Biochemist: The target is the lipopolysaccharide transport periplasmic protein LptA from Alcanivoracaceae.

Target sequence: MKVASLLAVILLGANATGHAQNPDTSDILIRAERATLNQHAGTGLYEGNAELLQGIRQLRADSIRIELKDGAPQRIEATGGVMLKEEGIVEARGNRLVYDVASQRISVYEQAYVNHQGRVFEGAELEYDLQSKQVDARGGGEDGRVRLVIPAEELE

Starting minibinder: SRRARAREELALSFLEIFFFLDLIFQAHLLTLIAYLLLRLAGGGGDPAARREARRMVRRFRRSFRRLLRRRDREYRRFLRRARRELRRAERRQ

Modelled complex:
């Protein structure tokens, strides 16, 4: 497999209507220093300052692995300095992020951090189950505990 | 009610993260399609590559439609539940 720097600009949604851009249909940019693509298997490995940008949404990591099976989503794994951000809404960080479609779970490992409009969750691991809508957190900070911060203006 | 509002906002945030991660799948599939189309433009129309490109476009359309329908149903369901929980918390004040 040849490895090359890959810049891909994907135009989605603009072809459907020809109208003003919907924020959910903004262009998607994927970039990395190296990309290994297997078209038959539907897998992609984006390595080296890997980024996905879409409007106010961004995912960055040292490496991002994406798996499809028969054109269907299976799994995303981002590793190394992971940052997922929707400006003004949410920020998630950790050393590893996994989205598993079969289990309907999003997990953030190794110094996990989620900030939702000023509400902060921290721990060694954070896991969100889309079916049950539960967040599970495990401690692992200095005192082995999970930390929650609520901005003072919300307590009034 | 502040706890209930915080819980609902956090759950909505994870739902938004969830949908963004689903968009990443679509971006990757489109990247595979674009890469294949670039090979076709440079390679003079390899029939096997054309068949692969058509197969990938069909997969994309099916996957994208399934994602949109699932997202719409789950998002609407979640919003209805979140609104009910918020109203219940406000009544307890």
């Amino acid at each position: 497999m040849k490895v090359a720097s890959l810049l891909a600009v994907i135009l989605l949604g603009a072809n459907a209507t020809g109208h003003a851009q919907n924020p959910d249909t903004s262009d998607i940019l994927i970039r990395a220093e190296r990309a290994t693509l297997n078209q038959h298997a539907g897998t992609g490995l984006y390595e080296g300052n890997a980024e996905l940008l879409q409007g106010i949404r961004q995912l960055r990591a040292d490496s991002i692995r994406i798996e499809l099976k028969d054109g269907a989503p299976q799994r995303i794994e981002a590793t190394g300095g992971v940052m997922l951000k929707e400006e003004g809404i949410v920020e998630a960080r950790g050393n590893r992020l996994v989205y598993d479609v079969a289990s309907q779970r999003i997990s953030v490992y190794e110094q996990a951090y989620v900030n939702h409009q000023g509400r902060v969750f921290e721990g060694a691991e954070l896991e969100y189950d889309l079916q049950s809508k539960q967040v599970d957190a495990r401690g692992g900070g200095e005192d082995g505990r999970v930390r929650l911060v609520i901005p003072a203006e919300e307590l009034e | 009610s502040r706890r209930a509002r915080a819980r609902e906002e956090l759950a909505l945030s994870f739902l938004e993260i969830f949908f963004f991660l689903d968009l990443i799948f679509q971006a990757h599939l489109l990247t595979l399609i674009a890469y294949l189309l670039l090979r076709l433009a440079g390679g003079g129309g390899d029939p096997a590559a054309r068949r692969e490109a058509r197969r990938m476009v069909r997969r994309f359309r099916r996957s994208f439609r399934r994602l949109l329908r699932r997202r719409d149903r789950e998002y609407r369901r979640f919003l209805r539940r979140a609104r009910r929980e918020l109203r219940r918390a406000e009544r307890r004040q």

All structures and outcomes here are computed predictions, untested by experiment.

The first design combines R39Q and E52H. Both original residues only graze the target's Q39. Is binding gained or reduced?

Structural biologist: Sharply reduced, in the prediction. No reliable bound arrangement emerges, and such marginal contacts don't explain why. The starting design remains our reference.

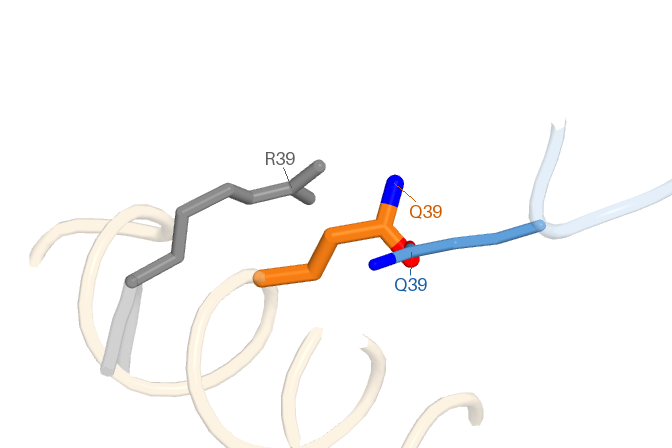
R39Q near target Q39, overlaid on the earlier pose, with the old side chain gray, the new one orange and target residues blue. Each close-up shows one of several predicted models, with close polar atoms joined by dashes; some don't hold up in repeat predictions, and the text doesn't count them.

Biochemist: Binder L23 brushes target I28, Q54 and R57, while I33 and L67 make no lasting contact. Would L23W, I33E and L67F help or hurt the interaction?

Structural biologist: They're predicted to help, and this becomes the reference. The pose shifts, with W23 lying against target L52, L53, Q54 and R57 and hydrogen-bonding to Q54. F67 reaches target P73 and V101, while E33 stays unengaged. The aromatic rings probably cover surface the leucines couldn't, though no mutation is isolated.

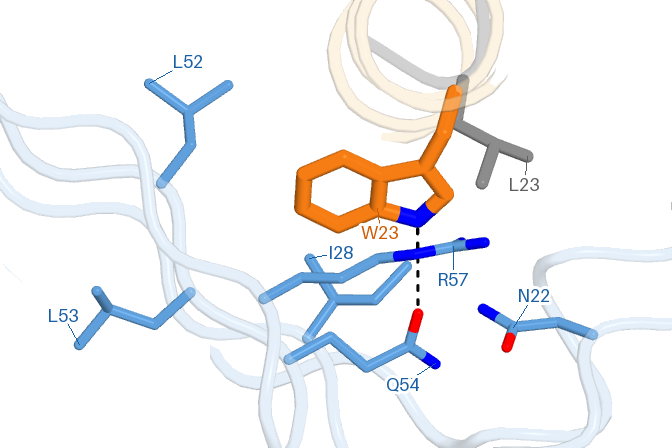
L23W with target I28, L52, L53, Q54 and R57.

Biochemist: Binder F14 touches target V114 and Y128, F18 sits among target Y99, Q104, I106, Y128 and L130, and F67 meets target P73 and V101. What's the likely effect of F14Y, F18L and F67R?

Structural biologist: Likely a large loss in binding, with no dependable pose. Putting a hydroxyl and a charge against largely nonpolar surfaces may be responsible.

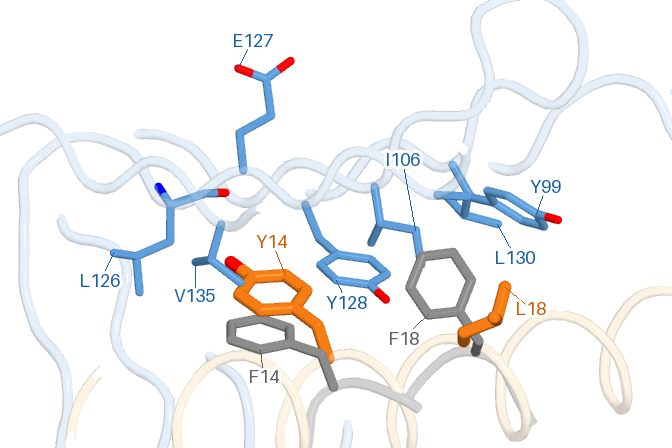
F18L and F14Y with target Y99, I106, Y128 and L130.

Biochemist: Binder E8 and E9 form salt bridges with target K133 and R119, respectively. How does combining E8L and E9A with F18L alter recognition?

Structural biologist: Predicted recognition is about unchanged, so the reference stays. L8 loses contact, A9 rests against target R119, and L18 keeps target Y99, I106 and L130. Both bridges seem dispensable, and leucine appears to preserve enough hydrophobic contact in this combination.

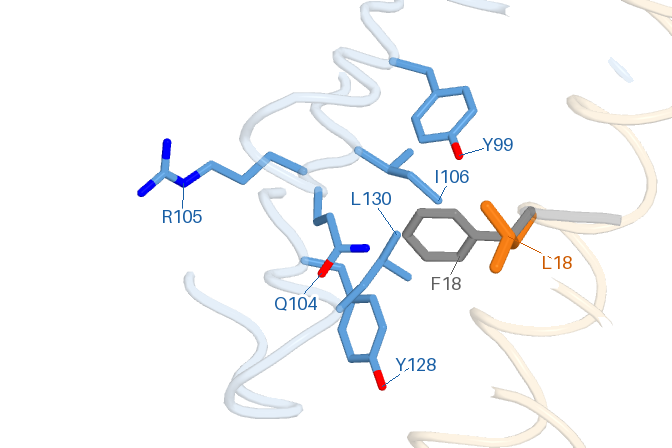
F18L with target Y99, Q104, I106, Y128 and L130.

Biochemist: Binder Q26 hydrogen-bonds to the backbone of target T17, and F18 occupies the patch around target I106. Is binding gained or reduced with F18W and Q26Y?

Structural biologist: Reduced, as modelled. W18 hydrogen-bonds to target Y99 but gives up Q104 and Y128, and Y26 finds no stable partner. Either a poorly fitting larger ring or the lost backbone bond could account for it.

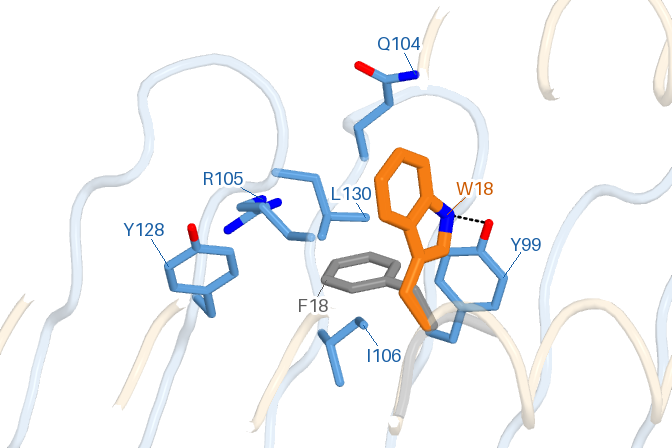
F18W with target Y99, Q104, I106 and L130.

Biochemist: Binder F14 contacts target V114 and Y128, and F78, on the second helix, contacts target L130 and K133. Would F14W and F78W help or hurt?

Structural biologist: Hurt, according to the prediction. Both keep their partners and W14 adds target F121 and V135, though binder L21 loses target L97. The contacts don't clearly explain this; extra bulk may disturb neighbouring packing.

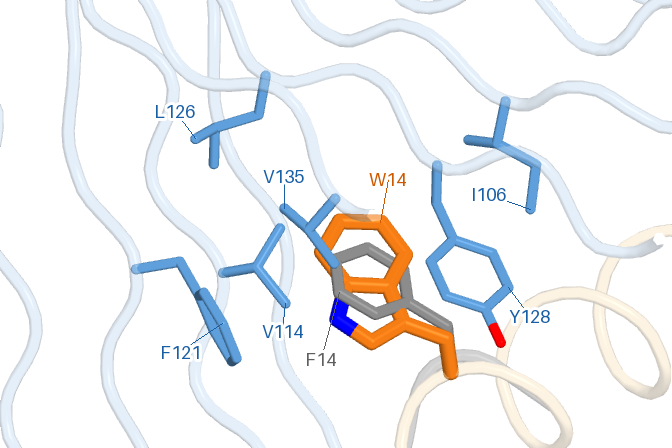
F14W with target V114, F121, Y128 and V135.

Biochemist: Binder H28 hydrogen-bonds to target Y46 and the G42 backbone, and F64 leans on target P73. What's the likely effect of H28Y and F64N?

Structural biologist: Likely a large loss. Y28 bonds to the target backbone at G42, T43 and G44, but N64 disengages and the pose shifts, separating binder F20 from target L59. The added hydrogen bonds apparently cannot offset the disrupted packing, and either mutation could be responsible.

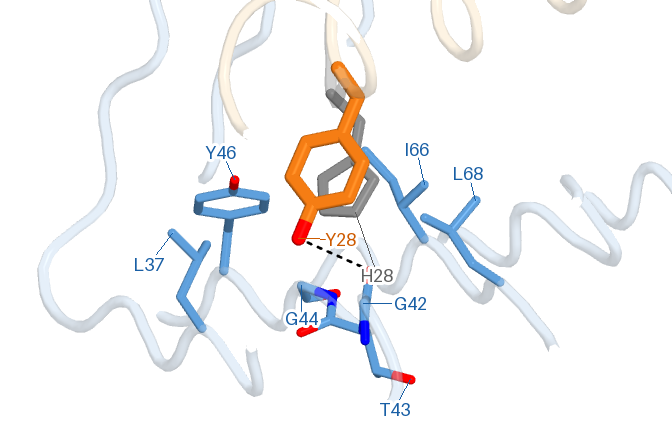
H28Y with target G42, T43, G44 and Y46.

Biochemist: Binder E8 pairs with target K133, T31 touches target Y46, and S63 hydrogen-bonds to the backbone of target D70. How do E8L, T31Q and S63D alter recognition?

Structural biologist: Predicted recognition worsens greatly. L8 has no partner, Q31 moves to target I30, and D63 loses the backbone bond. Since E8L is tolerated in an earlier combination, I suspect the longer glutamine or the negative charge placed near target D70.

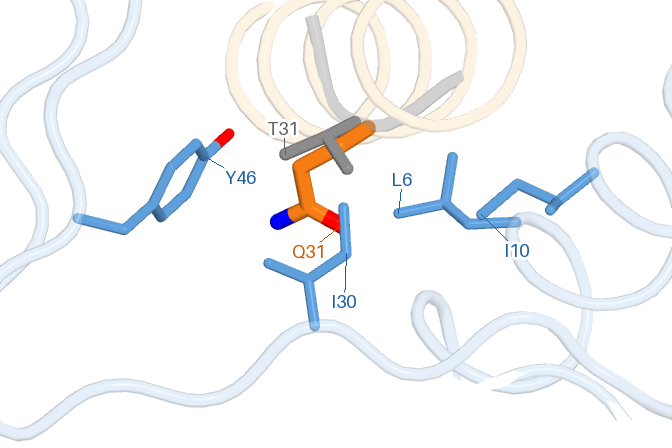
T31Q with target L6, I10, I30 and Y46.

Biochemist: Binder F14 rests on target V114 and Y128, and L36 on target Q39. Is binding gained or reduced with F14G and L36Q?

Structural biologist: Predicted binding is greatly reduced. Q36 keeps its partner, whereas G14 only skims target I106, Y128 and L130. Glycine removes the ring and tends to destabilise helices, making it the likelier cause.

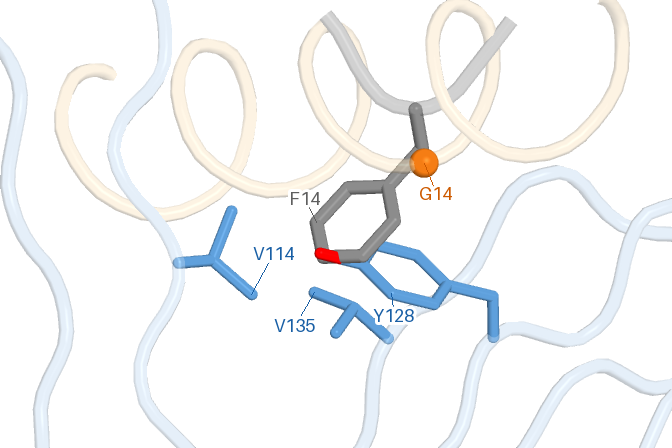
F14G with target V114, Y128 and V135.

Biochemist: On the binder's second helix, R71 hydrogen-bonds to the backbone of target V101, and R81 lies near the similarly charged target K133. Would R71Q and R81E help or hurt?

Structural biologist: Help, by the prediction, and both enter the reference. Q71 hydrogen-bonds to target Y99, and E81 forms a salt bridge with target K133, replacing the one from binder E8. Turning repulsion into attraction plausibly contributes, though the two mutations aren't separated.

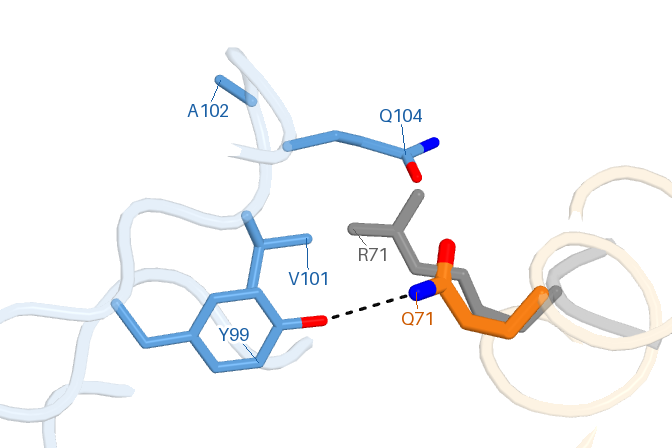
R71Q with target Y99, V101, A102 and Q104.

Biochemist: Binder F18 nestles among target Y99, Q104, R105, I106, Y128 and L130, while E33 and R59 just brush target T17 and D70, respectively. What's the likely effect of F18M, E33G and R59I?

Structural biologist: Likely a severe loss. M18 retains only target Y99, I106 and L130, G33 makes no lasting contact, and I59 stays marginal. Leucine at 18 keeps those same partners in a design that holds level, so contacts alone don't explain this. Glycine may weaken the first helix.

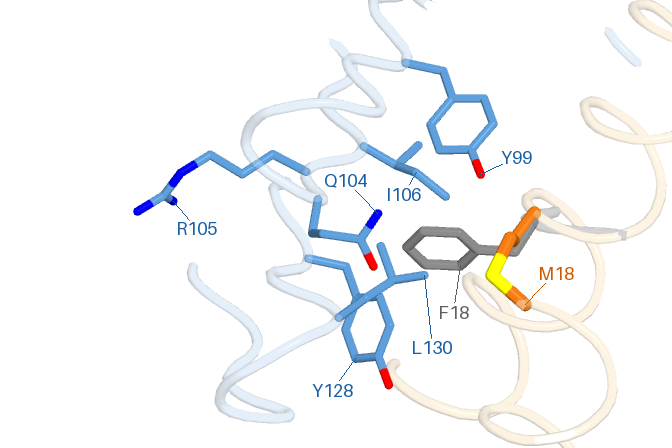
F18M with target Y99, Q104, R105, I106 and L130.

Biochemist: Binder F20 spans target R57, Q58, L59, L84 and E86, and F64 meets target P73. How do F20M and F64S alter recognition?

Structural biologist: Modelled recognition worsens. M20 picks up target K85 but loses Q58 and L59, and S64 no longer reaches the target. Both designs that make position 64 small and polar fare worse, suggesting its ring matters, though neither isolates it.

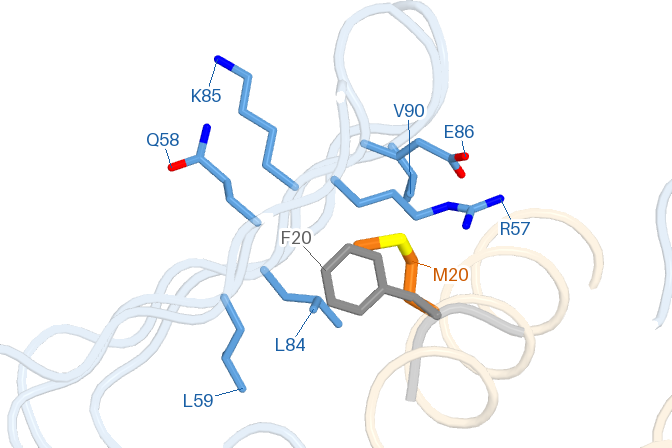
F20M with target R57, Q58, L59, L84 and E86.

Biochemist: Binder E9 has its salt bridge to target R119, and A27 touches target I28. Is binding gained or reduced with E9F and A27V?

Structural biologist: Gained, in the prediction, making this the new reference. F9 lies against target R119, I150 and E154, while V27 reaches both I28 and I30 of the target. Broader nonpolar contact at one or both positions probably outweighs the lost bridge.

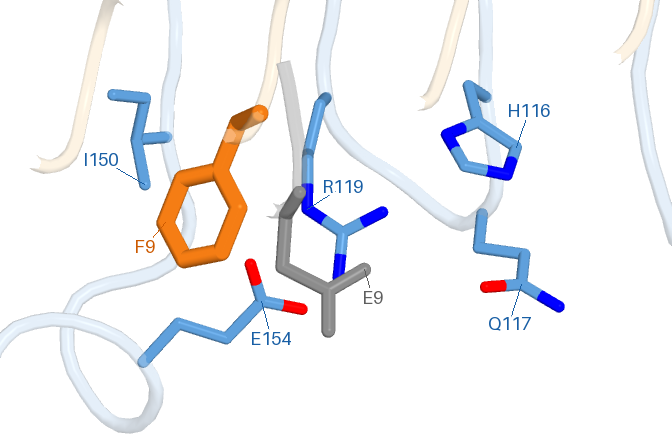
E9F with target R119, I150 and E154.

Biochemist: Binder L12 grazes target H116, T31 now touches target I30, and R77 has no regular partner. Would L12E, T31A and R77D help or hurt?

Structural biologist: Neither, really: predicted binding is similar, and the reference stands. E12 gains a salt bridge to target R119, A31 makes only glancing contacts, and D77 stays free. Binder E81 loses its bridge to target K133, so gains and losses may cancel.

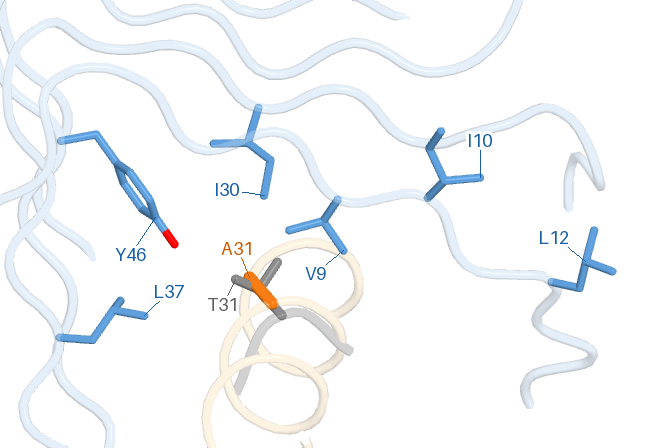
T31A with target I30, L37 and Y46.

Biochemist: Binder L21 is surrounded by target I76, L84, L97, Y99 and I106, while binder L68 hardly reaches target Q21. What's the likely effect of L21Y and L68Y?

Structural biologist: Likely a major loss, with no convincing bound arrangement. The hydrophobic pocket around position 21 probably cannot accommodate tyrosine's size and hydroxyl, although L68Y may contribute.

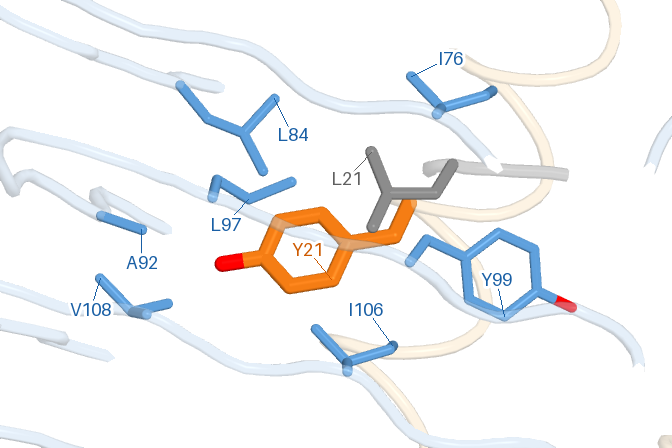
L21Y with target I76, L84, L97, Y99 and I106.

Biochemist: Binder L30 contacts target L12, and binder R39 now has no stable contact. How do L30Y and R39Q alter recognition?

Structural biologist: It's predicted to worsen. Y30 keeps target L12 and bonds to the N15 backbone, while the new glutamine grazes target Q39. Elsewhere, binder Q71 loses a hydrogen bond to target Q104. The local contacts offer no clear explanation.

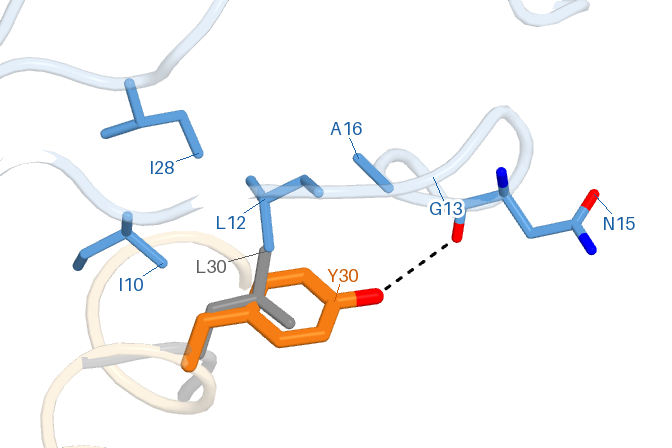
L30Y with target L12, N15 and I28.

Biochemist: With binder L30 on target L12, and F18 on target Y99, Q104, R105, I106 and L130, is binding gained or reduced by F18L plus L30Y?

Structural biologist: Reduced, as computed. L18 loses target Q104 and R105, and Y30 trades target L12 for I28. Both designs containing L30Y fall behind, so tyrosine may suit that nonpolar spot poorly, though thinner packing at 18 could also matter.

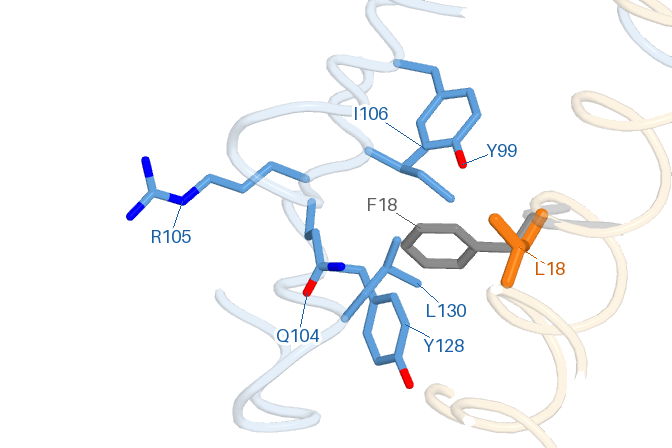
F18L with target Y99, Q104, R105, I106 and L130.

Biochemist: Binder I24 contacts target L52, L59, I66 and I76, and F25 fits among target I66, L68, P73, R75, I76, Y99 and V101. Would I24M and F25V help or hurt?

Structural biologist: Hurt badly, the prediction says. M24 keeps the same partners, but V25 retains only target P73. Valine probably leaves much of the ring's pocket empty.

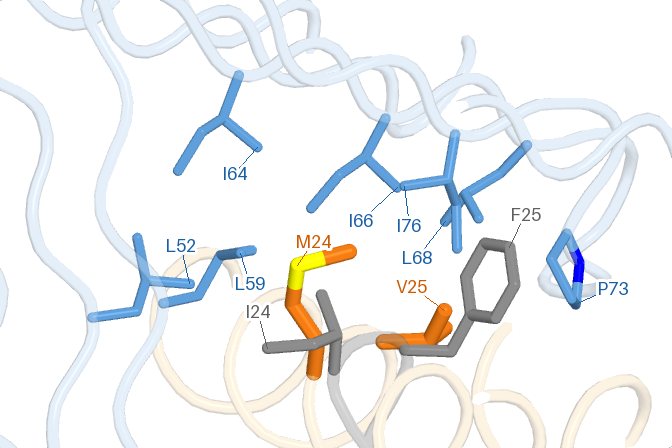
F25V and I24M with target L52, L59, I66, L68, P73 and I76.

Biochemist: Which design is best overall?

Structural biologist: The one carrying E9F, L23W, A27V, I33E, L67F, R71Q and R81E. Its interface is confidently modelled, and its predicted binding is far better than the starting design's.

Final sequence: SRRARAREFLALSFLEIFFFLDWIFQVHLLTLEAYLLLRLAGGGGDPAARREARRMVRRFRRSFRRFLRRQDREYRRFLREARRELRRAERRQ

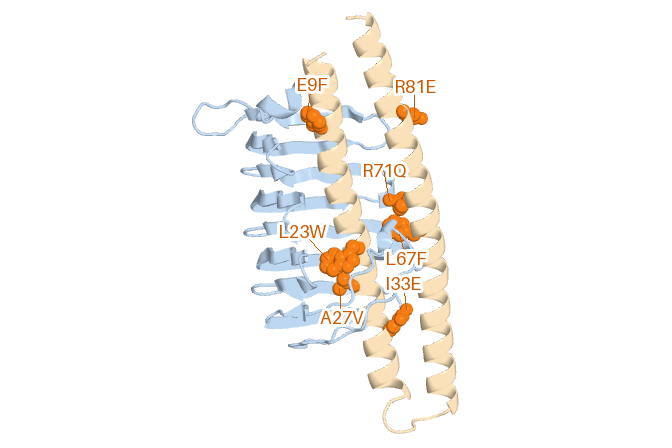
The final complex, with the target pale blue, the binder pale orange and side chains that differ from the start as orange spheres.

Biochemist: What does this target want from a binder?

Structural biologist: The predictions favor a hydrophobic first helix laid against the target's strands, carried by binder F14, I17, F18, F20, L21, I24 and F25. Fit seems to matter more than bulk: phenylalanine is preferred at 14, 20 and 25 and leucine at 21, while 18 tolerates leucine in one combination.

Around that core, they favor aromatics at binder positions 9, 23, 64 and 67, valine at 27 and histidine at 28. On the second helix, Q71 supplies hydrogen bonds to target Y99 and Q104, and E81 complements target K133.

They disfavor designs with glycine in the first helix, tryptophan at 14 or 18, tyrosine at 21, 28 or 30, or aspartate at 63 beside target D70. Because every design changes several residues together, these individual preferences remain inferences.